Side-chain changes in an antibody Fv against a DUF3291 protein

The target was a DUF3291 domain-containing protein from Bacillaceae, possibly one domain of it: MIVSITRLHLRGIHTLPTFTWMTVCSHFQIRKTKGLEHISYQKEGVLTYWTMSIWHSPEDMKAFRNHGAHFRAMKHSRQLADELQYIQFSTTTKTLSWDECKERLHQKYRSKVL

The starting Fv had these heavy chain (HC) and light chain (LC) sequences: VH: EVQLQESGPSLVKPSQTLSLTCSVTGDSITRDSWSWIRKFPGNKLEYMGYIDYDGDTDYHPSLKSRISITRDTSKNQYYLQLNSVTTEDTATYYCARFPLDYWGQGTSVTVSS VL: DIVLTQSPATLSVTPGDSVSLSCRASQSVSRYFHWYQQKSHESPRLLIKYASTLESGIPSRFSGSGSGTDFTLSINSVETEDFGMYFCQQSRSFPRTFGGGTKLEIK

In silico complex, binder last:
């Protein structure tokens, strides 16, 4: 299985209505997408938003990412966020703790986080 | 079940290159981040560096000029190379998987004339 | 580098005693803090991850607490198999660093 972790830091409170709308649309798309094993969301404060998704294959994840509401949200992400960080990795489990997922992403982007 | 095993020479002469192999079974090295850690005489542990799932590396600043971590995905192995060793590099060397939940048995390396 | 200071360096106890091992970080490591046990001739074994989460297969007599700079590993009713070295480790900042260890020995 493959895990996708995304962290967004929004530019400011003014981006929240647009971000919320895009997130809702992407969520309806992802719930209908074949190959999804698990989806989880977490926020940090007002402006930082995390997404964890676990997929059967990289192909299923790529098909979701490159289509529909999520594809449109990706095109707008630079306008909404001043930080956009992403990792993917393989796993044998359907669930991971948020502490581990955050550590993995911070390790990958440590020069930007430091 | 994930298993890691270190292999390599137990004795290396000063100024030579220390080369160690970590053989991984039960997981693919392209799935996780893979580390080298060493334990000095006197129970001091040092995190040496890692190779990431996509082949990116990062190293302890004190070792950066002489360390290299590489991998061979077809063999499911990753490697430590430490150049210009001194007696201060005498230690037990461990390989470990992120988040350091699985460790190899360790291999003792002595740097001596 | 984040320095981790463990105390005490040695702790002598009788089986059945309850003990606490301390580790202090030179700056905040949030929850990115872990505890390891190493017995003679063995590799380190992860006990507690992310300050307070017990690793699978570790006895429930082990527990961890703390956040930021001050962390504690507790062993409720020490058993003879628990004697050995205990190390703390932080993963908030690169390089990852370890404490100097606490030796848990039989009195």
């Amino acid at each position: 299985m493959i895990v996708s972790i995304t962290r967004l830091h929004l530019r400011g409170i003014h981006t929240l209505p647009t971000f919320t709308w895009m997130t809702v649309c992407s969520h309806f798309q992802i719930r209908k997408t074949k190959g999804l094993e698990h989806i989880s969301y977490q926020k940090e404060g007002v402006l930082t938003y995390w997404t964890m998704s676990i997929w059967h294959s990289p192909e299923d994840m790529k098909a979701f990412r490159n289509h529909g509401a999520h594809f449109r949200a990706m095109k707008h992400s630079r306008q909404l966020a001043d930080e956009l960080q992403y990792i993917q990795f393989s796993t044998t489990t359907k669930t991971l703790s948020w502490d581990e997922c955050k550590e993995r992403l911070h390790q990958k982007y440590r020069s930007k986080v430091l | 079940e994930v298993q890691l095993q270190e292999s390599g020479p137990s004795l290396v002469k000063p100024s030579q290159t220390l080369s160690l192999t970590c053989s991984v079974t039960g997981d693919s090295i392209t799935r996780d981040s893979w580390s080298w850690i060493r334990k000095f005489p006197g129970n001091k542990l040092e995190y040496m560096g890692y190779i990431d799932y996509d082949g990116d590396t990062d190293y302890h600043p004190s070792l950066k000029s002489r360390i290299s971590i590489t991998r061979d995905t077809s063999k499911n192995q990753y490697y430590l190379q430490l150049n210009s060793v001194t007696t201060e590099d005498t230690a037990t060397y461990y390989c470990a998987r992120f988040p350091l939940d699985y460790w190899g048995q360790g291999t003792s390396v002595t740097v001596s004339s | 580098d984040i320095v981790l200071t463990q105390s005490p360096a040695t702790l002598s106890v009788t089986p059945g005693d309850s003990v606490s091992l301390s580790c202090r970080a030179s700056q905040s490591v949030s929850r990115y803090f872990h505890w390891y046990q190493q017995k003679s001739h063995e590799s380190p074994r992860l006990l507690i991850k992310y300050a307070s989460t017990l690793e699978s297969g570790i006895p429930s007599r082990f527990s961890g607490s703390g956040s930021g700079t001050d962390f504690t590993l507790s062993i409720n009713s020490v058993e003879t198999e628990d004697f050995g070295m205990y190390f703390c480790q932080q993963s908030r900042s690169f390089p990852r660093t370890f404490g100097g260890g606490t030796k848990l020995e039989i009195k």

Numbering is sequential along each chain, not by an antibody scheme. Binder residues are marked HC or LC, and unmarked residues belong to the target.

The site comprised a charged helix, Asp99 to Lys108, a neighbouring strand containing Ser90, and adjoining loops. Initially, HC aspartates paired with Arg104, Lys108 and Arg110, while LC arginines paired with Asp99 and Glu103. All complexes were modelled, so structures and binding outcomes alike are predictions, not measurements. Each mutant was built from and compared with the baseline, the best design up to that point.

Mutant 1. HC R31K with HC P99L was predicted to leave binding about the same. HC Lys31 rested against Ser90 as the arginine had. In CDR-H3, leucine packed against Glu100, Glu103 and Arg104, where proline had only grazed Glu100. However, the pose shifted and HC Ser33 lost its hydrogen bond to Gln107, perhaps offsetting the gain. The starting design remained the baseline.

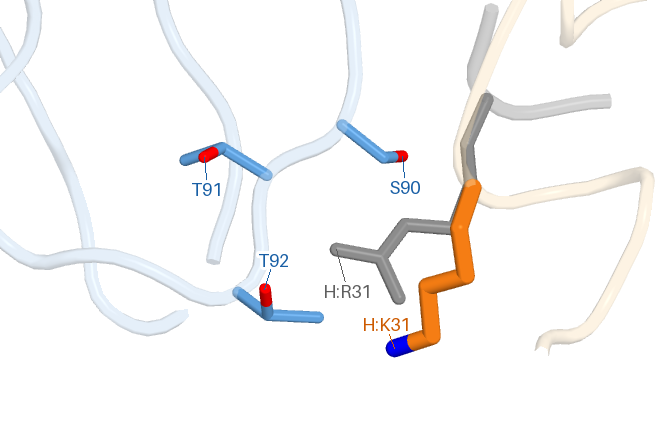
HC R31K beside target Ser90, Thr91 and Thr92, with the old side chain gray, the new one orange and target residues blue. These views use one predicted model apiece and draw its polar contacts as dashes; the text counts only contacts that most of the models share.

Mutant 2. HC D27E, R31K, D52E and P99L together were predicted to strengthen binding. In a shifted pose, the longer HC Glu27 reached Thr92, and HC Lys31 formed backbone hydrogen bonds with Ser90, Thr91 and Thr92. HC Leu99 packed on Glu100, while HC positions 52 and 54 lost their salt bridges to Lys108. Closer pairing of CDR-H1 with the strand may have outweighed those losses. All four changes entered the baseline.

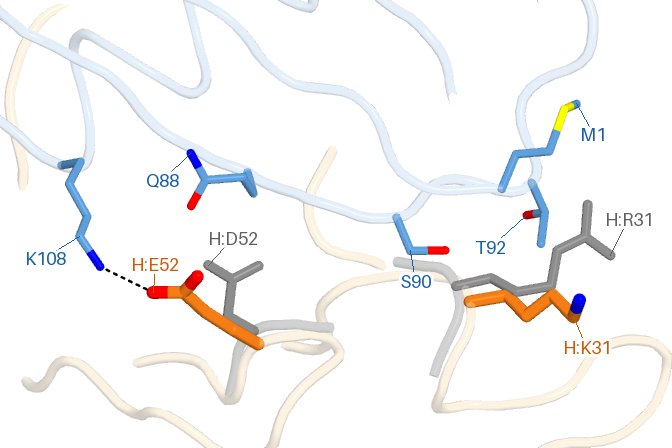
HC R31K and D52E near target Ser90, Thr92 and Lys108, with the old binder laid onto the new pose.

Mutant 3. LC Q27Y plus LC Y50K was expected to give a much weaker binder, and was dropped. No reliable complex emerged. LC Gln27 had only brushed Val113, whereas LC Tyr50 had covered Asp99, Glu100 and Glu103 and hydrogen-bonded to Glu103. Losing that ring is the likelier cause, although lysine's charge would seem to suit this acidic patch.

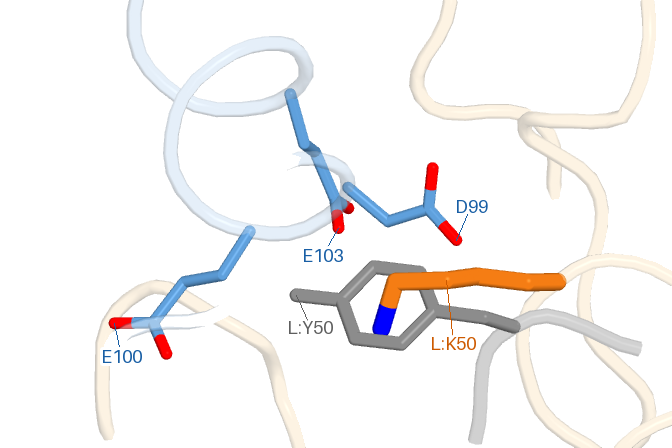
LC Y50K with target Asp99, Glu100 and Glu103.

Mutant 4. Combining HC K31S and LC Y32L made little difference to predicted binding. HC Ser31 kept only a faint touch on Ser90 to Thr92. LC Leu32 packed on Asp99 and Glu103, where tyrosine had spanned Lys102, Glu103 and His106. New contacts, including a backbone hydrogen bond from LC Ser93 to Gln107, may have compensated. The baseline stayed.

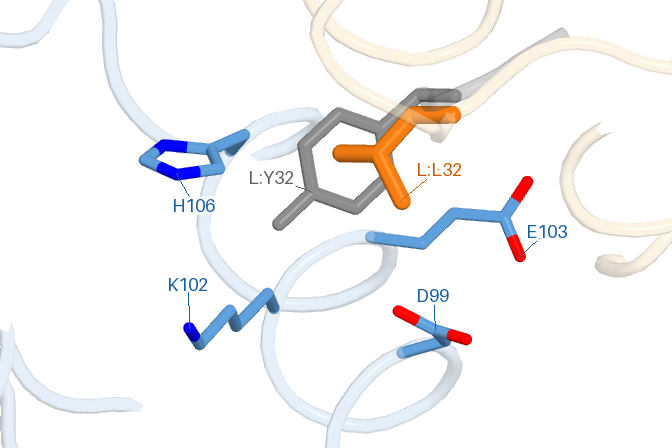
LC Y32L with target Asp99, Lys102, Glu103 and His106.

Mutant 5. HC E52Y and LC Y32W were predicted to weaken binding and were not kept. HC Tyr52 gained packing on Lys108 and a hydrogen bond to the Gln107 backbone, while LC Trp32 exchanged His106 for Asp99. But the pose moved, separating HC Glu27 from Thr92. The larger rings may have won local contacts at the expense of the overall fit.

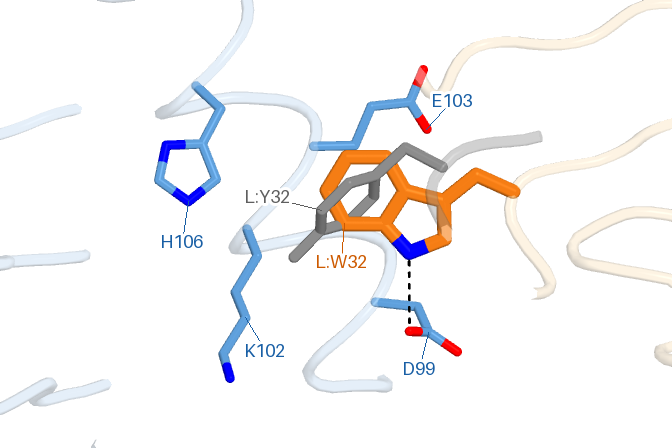
LC Y32W alongside target Asp99, Lys102, Glu103 and His106.

Mutant 6. With HC K31N and HC S33T, expected binding was essentially unchanged, as was the baseline. HC Asn31 preserved a backbone hydrogen bond with Thr91 and packing on Thr92. Like serine, HC Thr33 scarcely reached Arg104. The hydrogen bonds at HC position 31 had used main-chain atoms, which may explain its tolerance of different side chains.

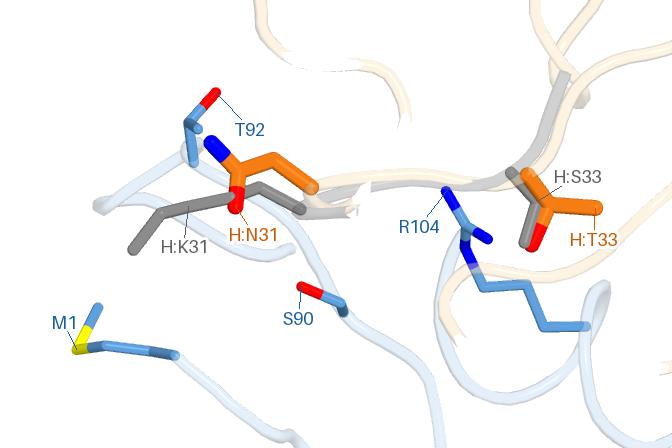
HC K31N and S33T with target Met1, Ser90, Thr92 and Arg104.

Mutant 7. HC D32V, S33N and F98L, together with LC Q27K, were predicted to weaken binding sharply and were discarded. The model found no dependable pose. HC Asp32 had linked strand and helix, hydrogen-bonding to Thr91 and the Thr92 backbone while pairing with Arg104, and valine can do neither. HC Phe98 had packed on Arg104 and Gln107. Either loss could have mattered.

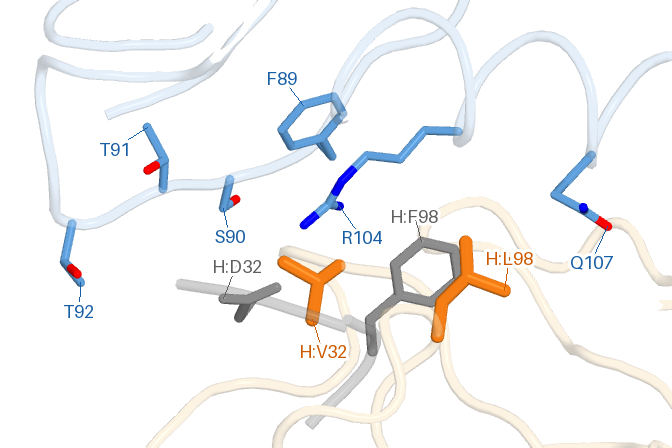
HC D32V and F98L near target Thr91, Thr92, Arg104 and Gln107.

Mutant 8. LC R92Q was predicted to be roughly neutral for binding. Arginine had packed against and hydrogen-bonded to His106, and glutamine made the same kinds of contact with Arg110. HC Asp58 also picked up a salt bridge to Lys112. This looked like an even trade, and the baseline kept its arginine.

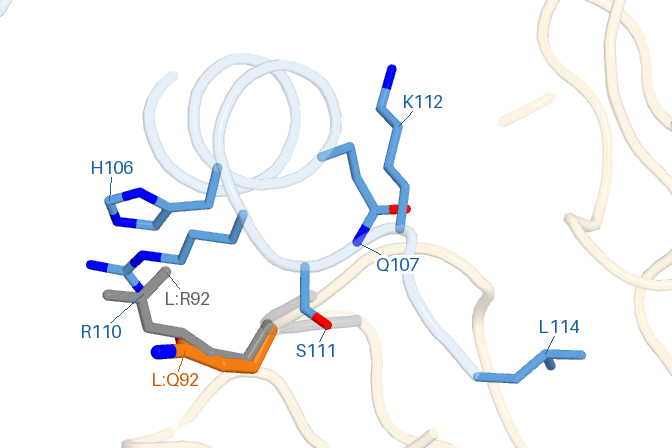
LC R92Q with target His106, Gln107, Arg110 and Lys112.

Mutant 9. HC D32K alone was expected to produce a far weaker binder. Lysine made no stable contact, forfeiting the Arg104 salt bridge and the hydrogen bonds to Thr91 and Thr92. Nearby HC Glu27 and HC Lys31 lost hydrogen bonds too. The aspartate apparently anchored CDR-H1, and a positive charge would be repelled by Arg104. HC Asp32 was retained.

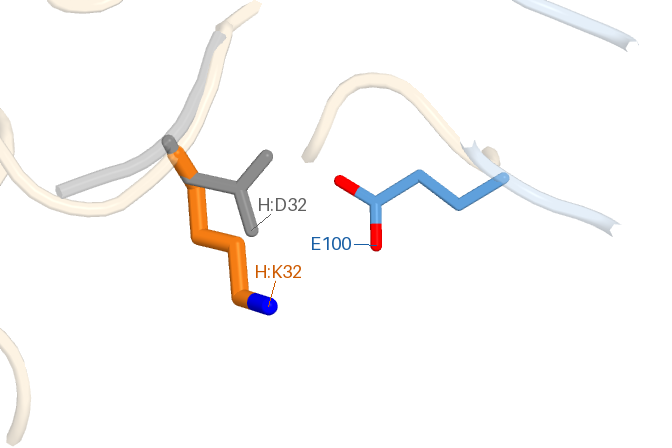
HC D32K and target Glu100, with the old binder laid onto the new pose.

Mutant 10. HC K31Y, D32N, Y53E and F98E were together predicted to weaken binding greatly, and none was adopted. No pose could be trusted. Asparagine removed the charge facing Arg104, and glutamates replaced two packing rings: HC Tyr53, on Ile2 and Gln88 to Ser90, and HC Phe98, on the helix. Their separate effects could not be untangled.

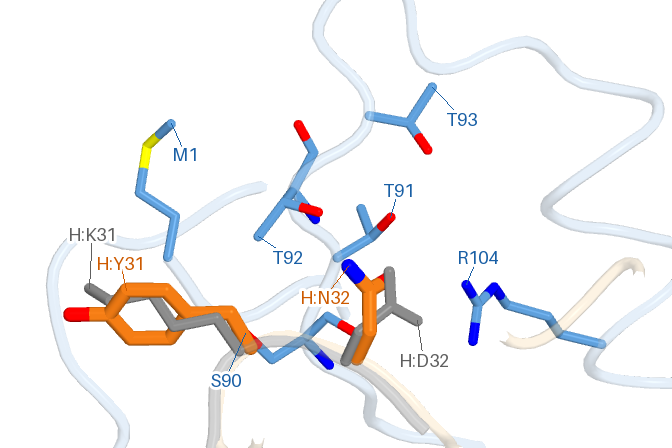
HC K31Y and D32N near target Ser90, Thr91, Thr92 and Arg104, with the mutant laid onto the earlier pose.

Mutant 11. LC Y50R was predicted to weaken binding, so tyrosine stayed. Arginine formed a salt bridge with Glu103 and still touched Asp99, but no longer packed on Glu100 or Glu103. CDR-H1 also lost hydrogen bonds to Ser90 and Thr92. Taken with mutant 3, this suggested that a broad ring with a hydroxyl suited the patch better than a flexible positive side chain.

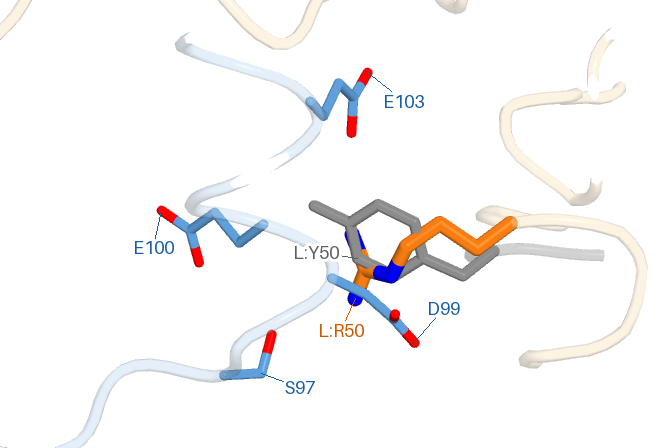
LC Y50R with target Asp99, Glu100 and Glu103.

Mutant 12. HC E27H with HC D58R was expected to make a stronger binder. HC Asp58 had no persistent contact in the baseline, whereas arginine hydrogen-bonded to the backbone of Gln107 and Lys108. Carbonyls exposed at a helix end are good partners for its long, hydrogen-donating side chain. HC His27 only skimmed Thr92, so arginine seemed the likelier contributor, though it was not tested alone. Both changes joined the baseline.

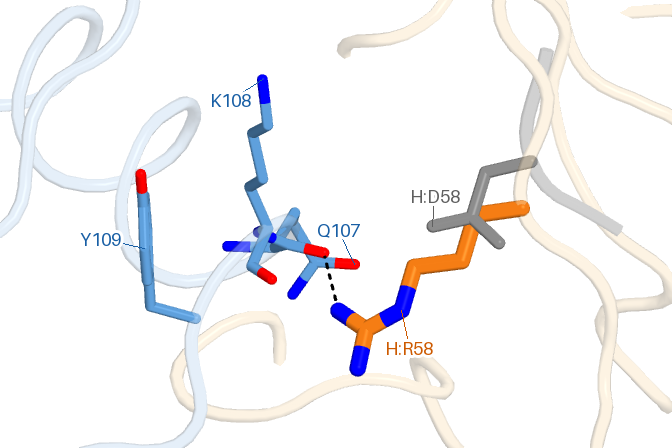
HC D58R with target Gln107, Lys108 and Tyr109.

Mutant 13. HC Y53F, R58Q and F98M plus LC Y32G were predicted to weaken binding severely and were set aside. The complex could not be placed with confidence. The changes shortened the side chain reaching the helix end, removed the HC Tyr53 hydroxyl, and took away rings lying on Arg104 and Gln107 (HC Phe98) and on Lys102, Glu103 and His106 (LC Tyr32). The losses may have compounded.

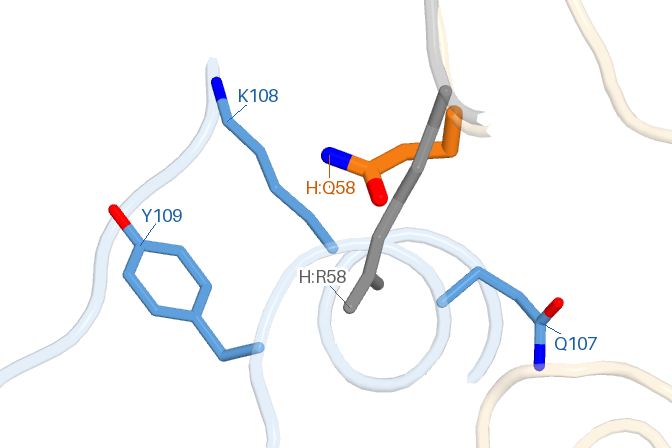
HC R58Q near target Gln107, Lys108 and Tyr109, with the mutant laid onto the earlier pose.

Mutant 14. LC F94R was expected to yield a weaker binder and was rejected. Phenylalanine had packed on Gln107, while arginine hydrogen-bonded to its backbone. Meanwhile, HC Arg58 and LC Ser93 lost their own bonds to Gln107. The new arginine may simply have competed for an occupied partner in an already positive region.

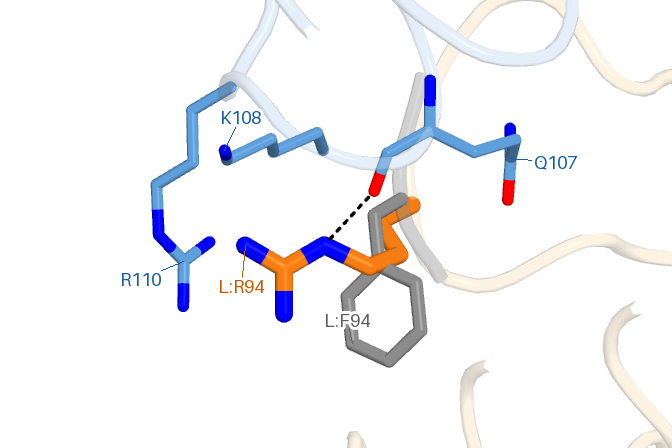
LC F94R with target Gln107, Lys108 and Arg110.

Mutant 15. For LC Y32H with LC R96G, the prediction was much weaker binding, and the baseline stood. LC His32 retained the tyrosine's packing on Lys102, Glu103 and His106. Glycine, however, erased the salt bridge from LC Arg96 to Glu103 and hardly touched Gln107. That missing charge pair was the more plausible cause.

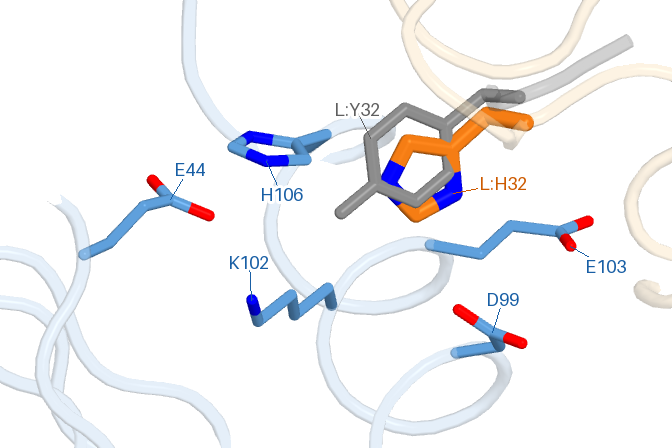
LC Y32H with target Lys102, Glu103 and His106.

Mutant 16. HC S33D was predicted to strengthen binding and was carried into the baseline. Serine had barely reached Arg104, but aspartate formed salt bridges with both Arg104 and Lys108, one helical turn apart. HC Tyr50 and HC Glu52 also gained packing on Lys108. Since threonine had added no contact here in mutant 6, the negative charge probably explained the benefit.

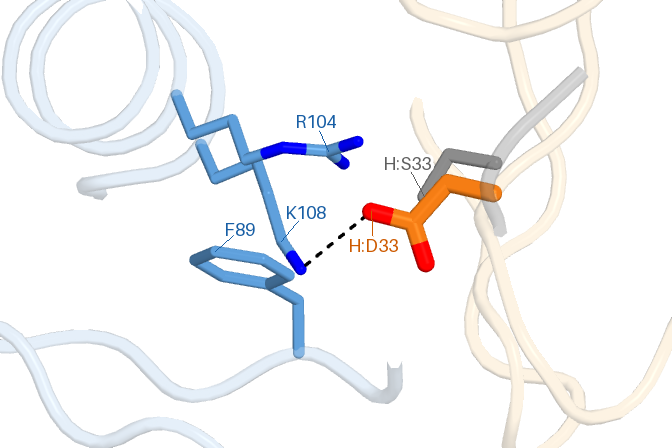
HC S33D with target Phe89, Arg104 and Lys108.

Mutant 17. HC Y50W and LC R96Y were expected to make a far weaker binder, and neither was retained. Modelling gave no convincing pose. As in mutant 15, Glu103 was deprived of its arginine partner. Tryptophan may also have been too bulky where HC Tyr50 had packed on Lys108.

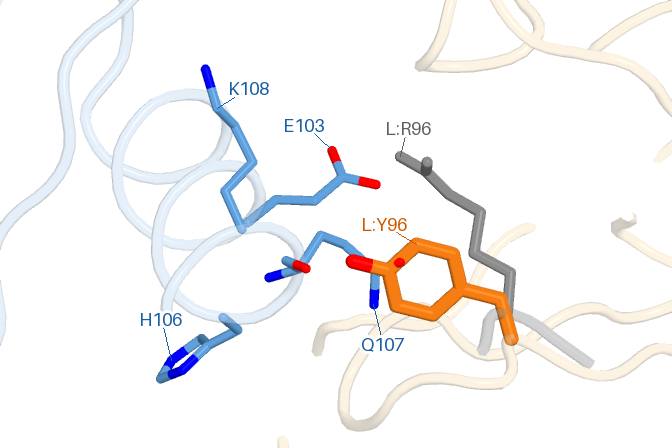
LC R96Y near target Glu103, His106, Gln107 and Lys108, with the mutant laid onto the earlier pose.

Mutant 18. HC D33V, R58Y and L99Y with LC R92H were predicted to weaken binding substantially and were not taken forward. The pose was again uncertain. Valine could not pair with Arg104 or Lys108, and rings replaced the side chains contacting the Gln107 backbone (HC Arg58), Glu100 and Arg104 (HC Leu99), and His106 (LC Arg92). No single change could be blamed.

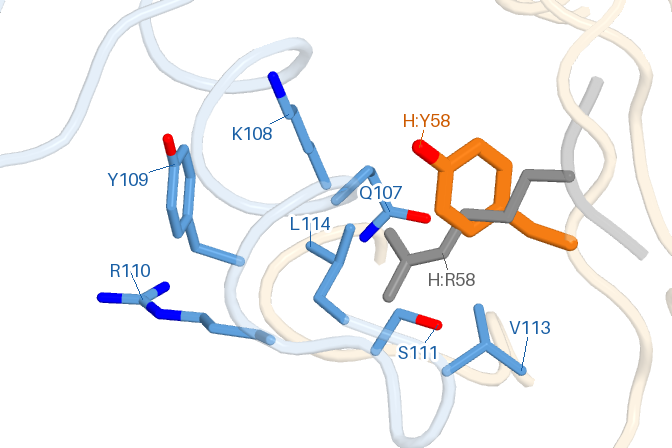
HC R58Y with target Gln107, Lys108, Tyr109 and Arg110.

The best design was mutant 16, which differed from the start by HC D27H, R31K, S33D, D52E, D58R and P99L. It had a confidently modelled interface and was predicted to bind far more strongly than the starting Fv.

Its sequences were: VH: EVQLQESGPSLVKPSQTLSLTCSVTGHSITKDDWSWIRKFPGNKLEYMGYIEYDGDTRYHPSLKSRISITRDTSKNQYYLQLNSVTTEDTATYYCARFLLDYWGQGTSVTVSS VL: DIVLTQSPATLSVTPGDSVSLSCRASQSVSRYFHWYQQKSHESPRLLIKYASTLESGIPSRFSGSGSGTDFTLSINSVETEDFGMYFCQQSRSFPRTFGGGTKLEIK

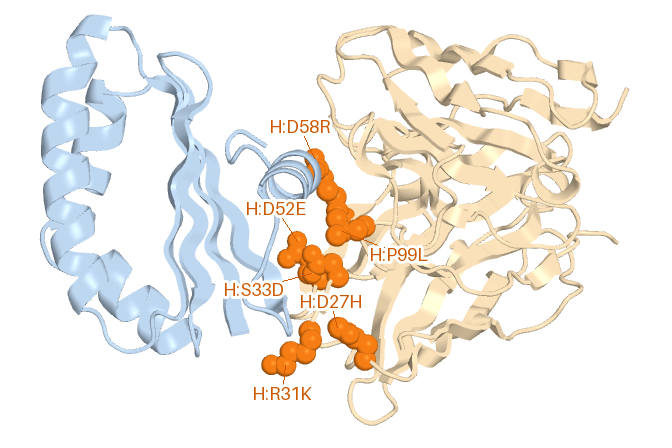
The whole final complex, with the target pale blue, the binder pale orange and side chains that differ from the start as orange spheres.

The predictions favored a binder that matched both charged faces of the helix. Arg104 and Lys108 called for short acidic side chains at HC positions 32 and 33, supported by HC Glu52. Opposite the acidic face, LC Arg96 paired with Glu103 and LC Arg31 with Asp99, while LC Tyr50 supplied packing and a hydrogen bond that arginine did not adequately replace.

HC Phe98 and HC Leu99 packed along the helix, HC Tyr53 covered the strand, and HC Arg58 reached the Gln107 backbone despite the nearby like charge of Arg110. Support for these came only from combined changes. HC position 31 and LC position 92 appeared more tolerant.

The models argued against reversing the charge at HC Asp32, removing LC Arg96, or exchanging LC Tyr50 or LC Phe94 for arginine. A new salt bridge or hydrogen bond was favored where a side chain had been doing little, and seldom paid when it displaced existing packing.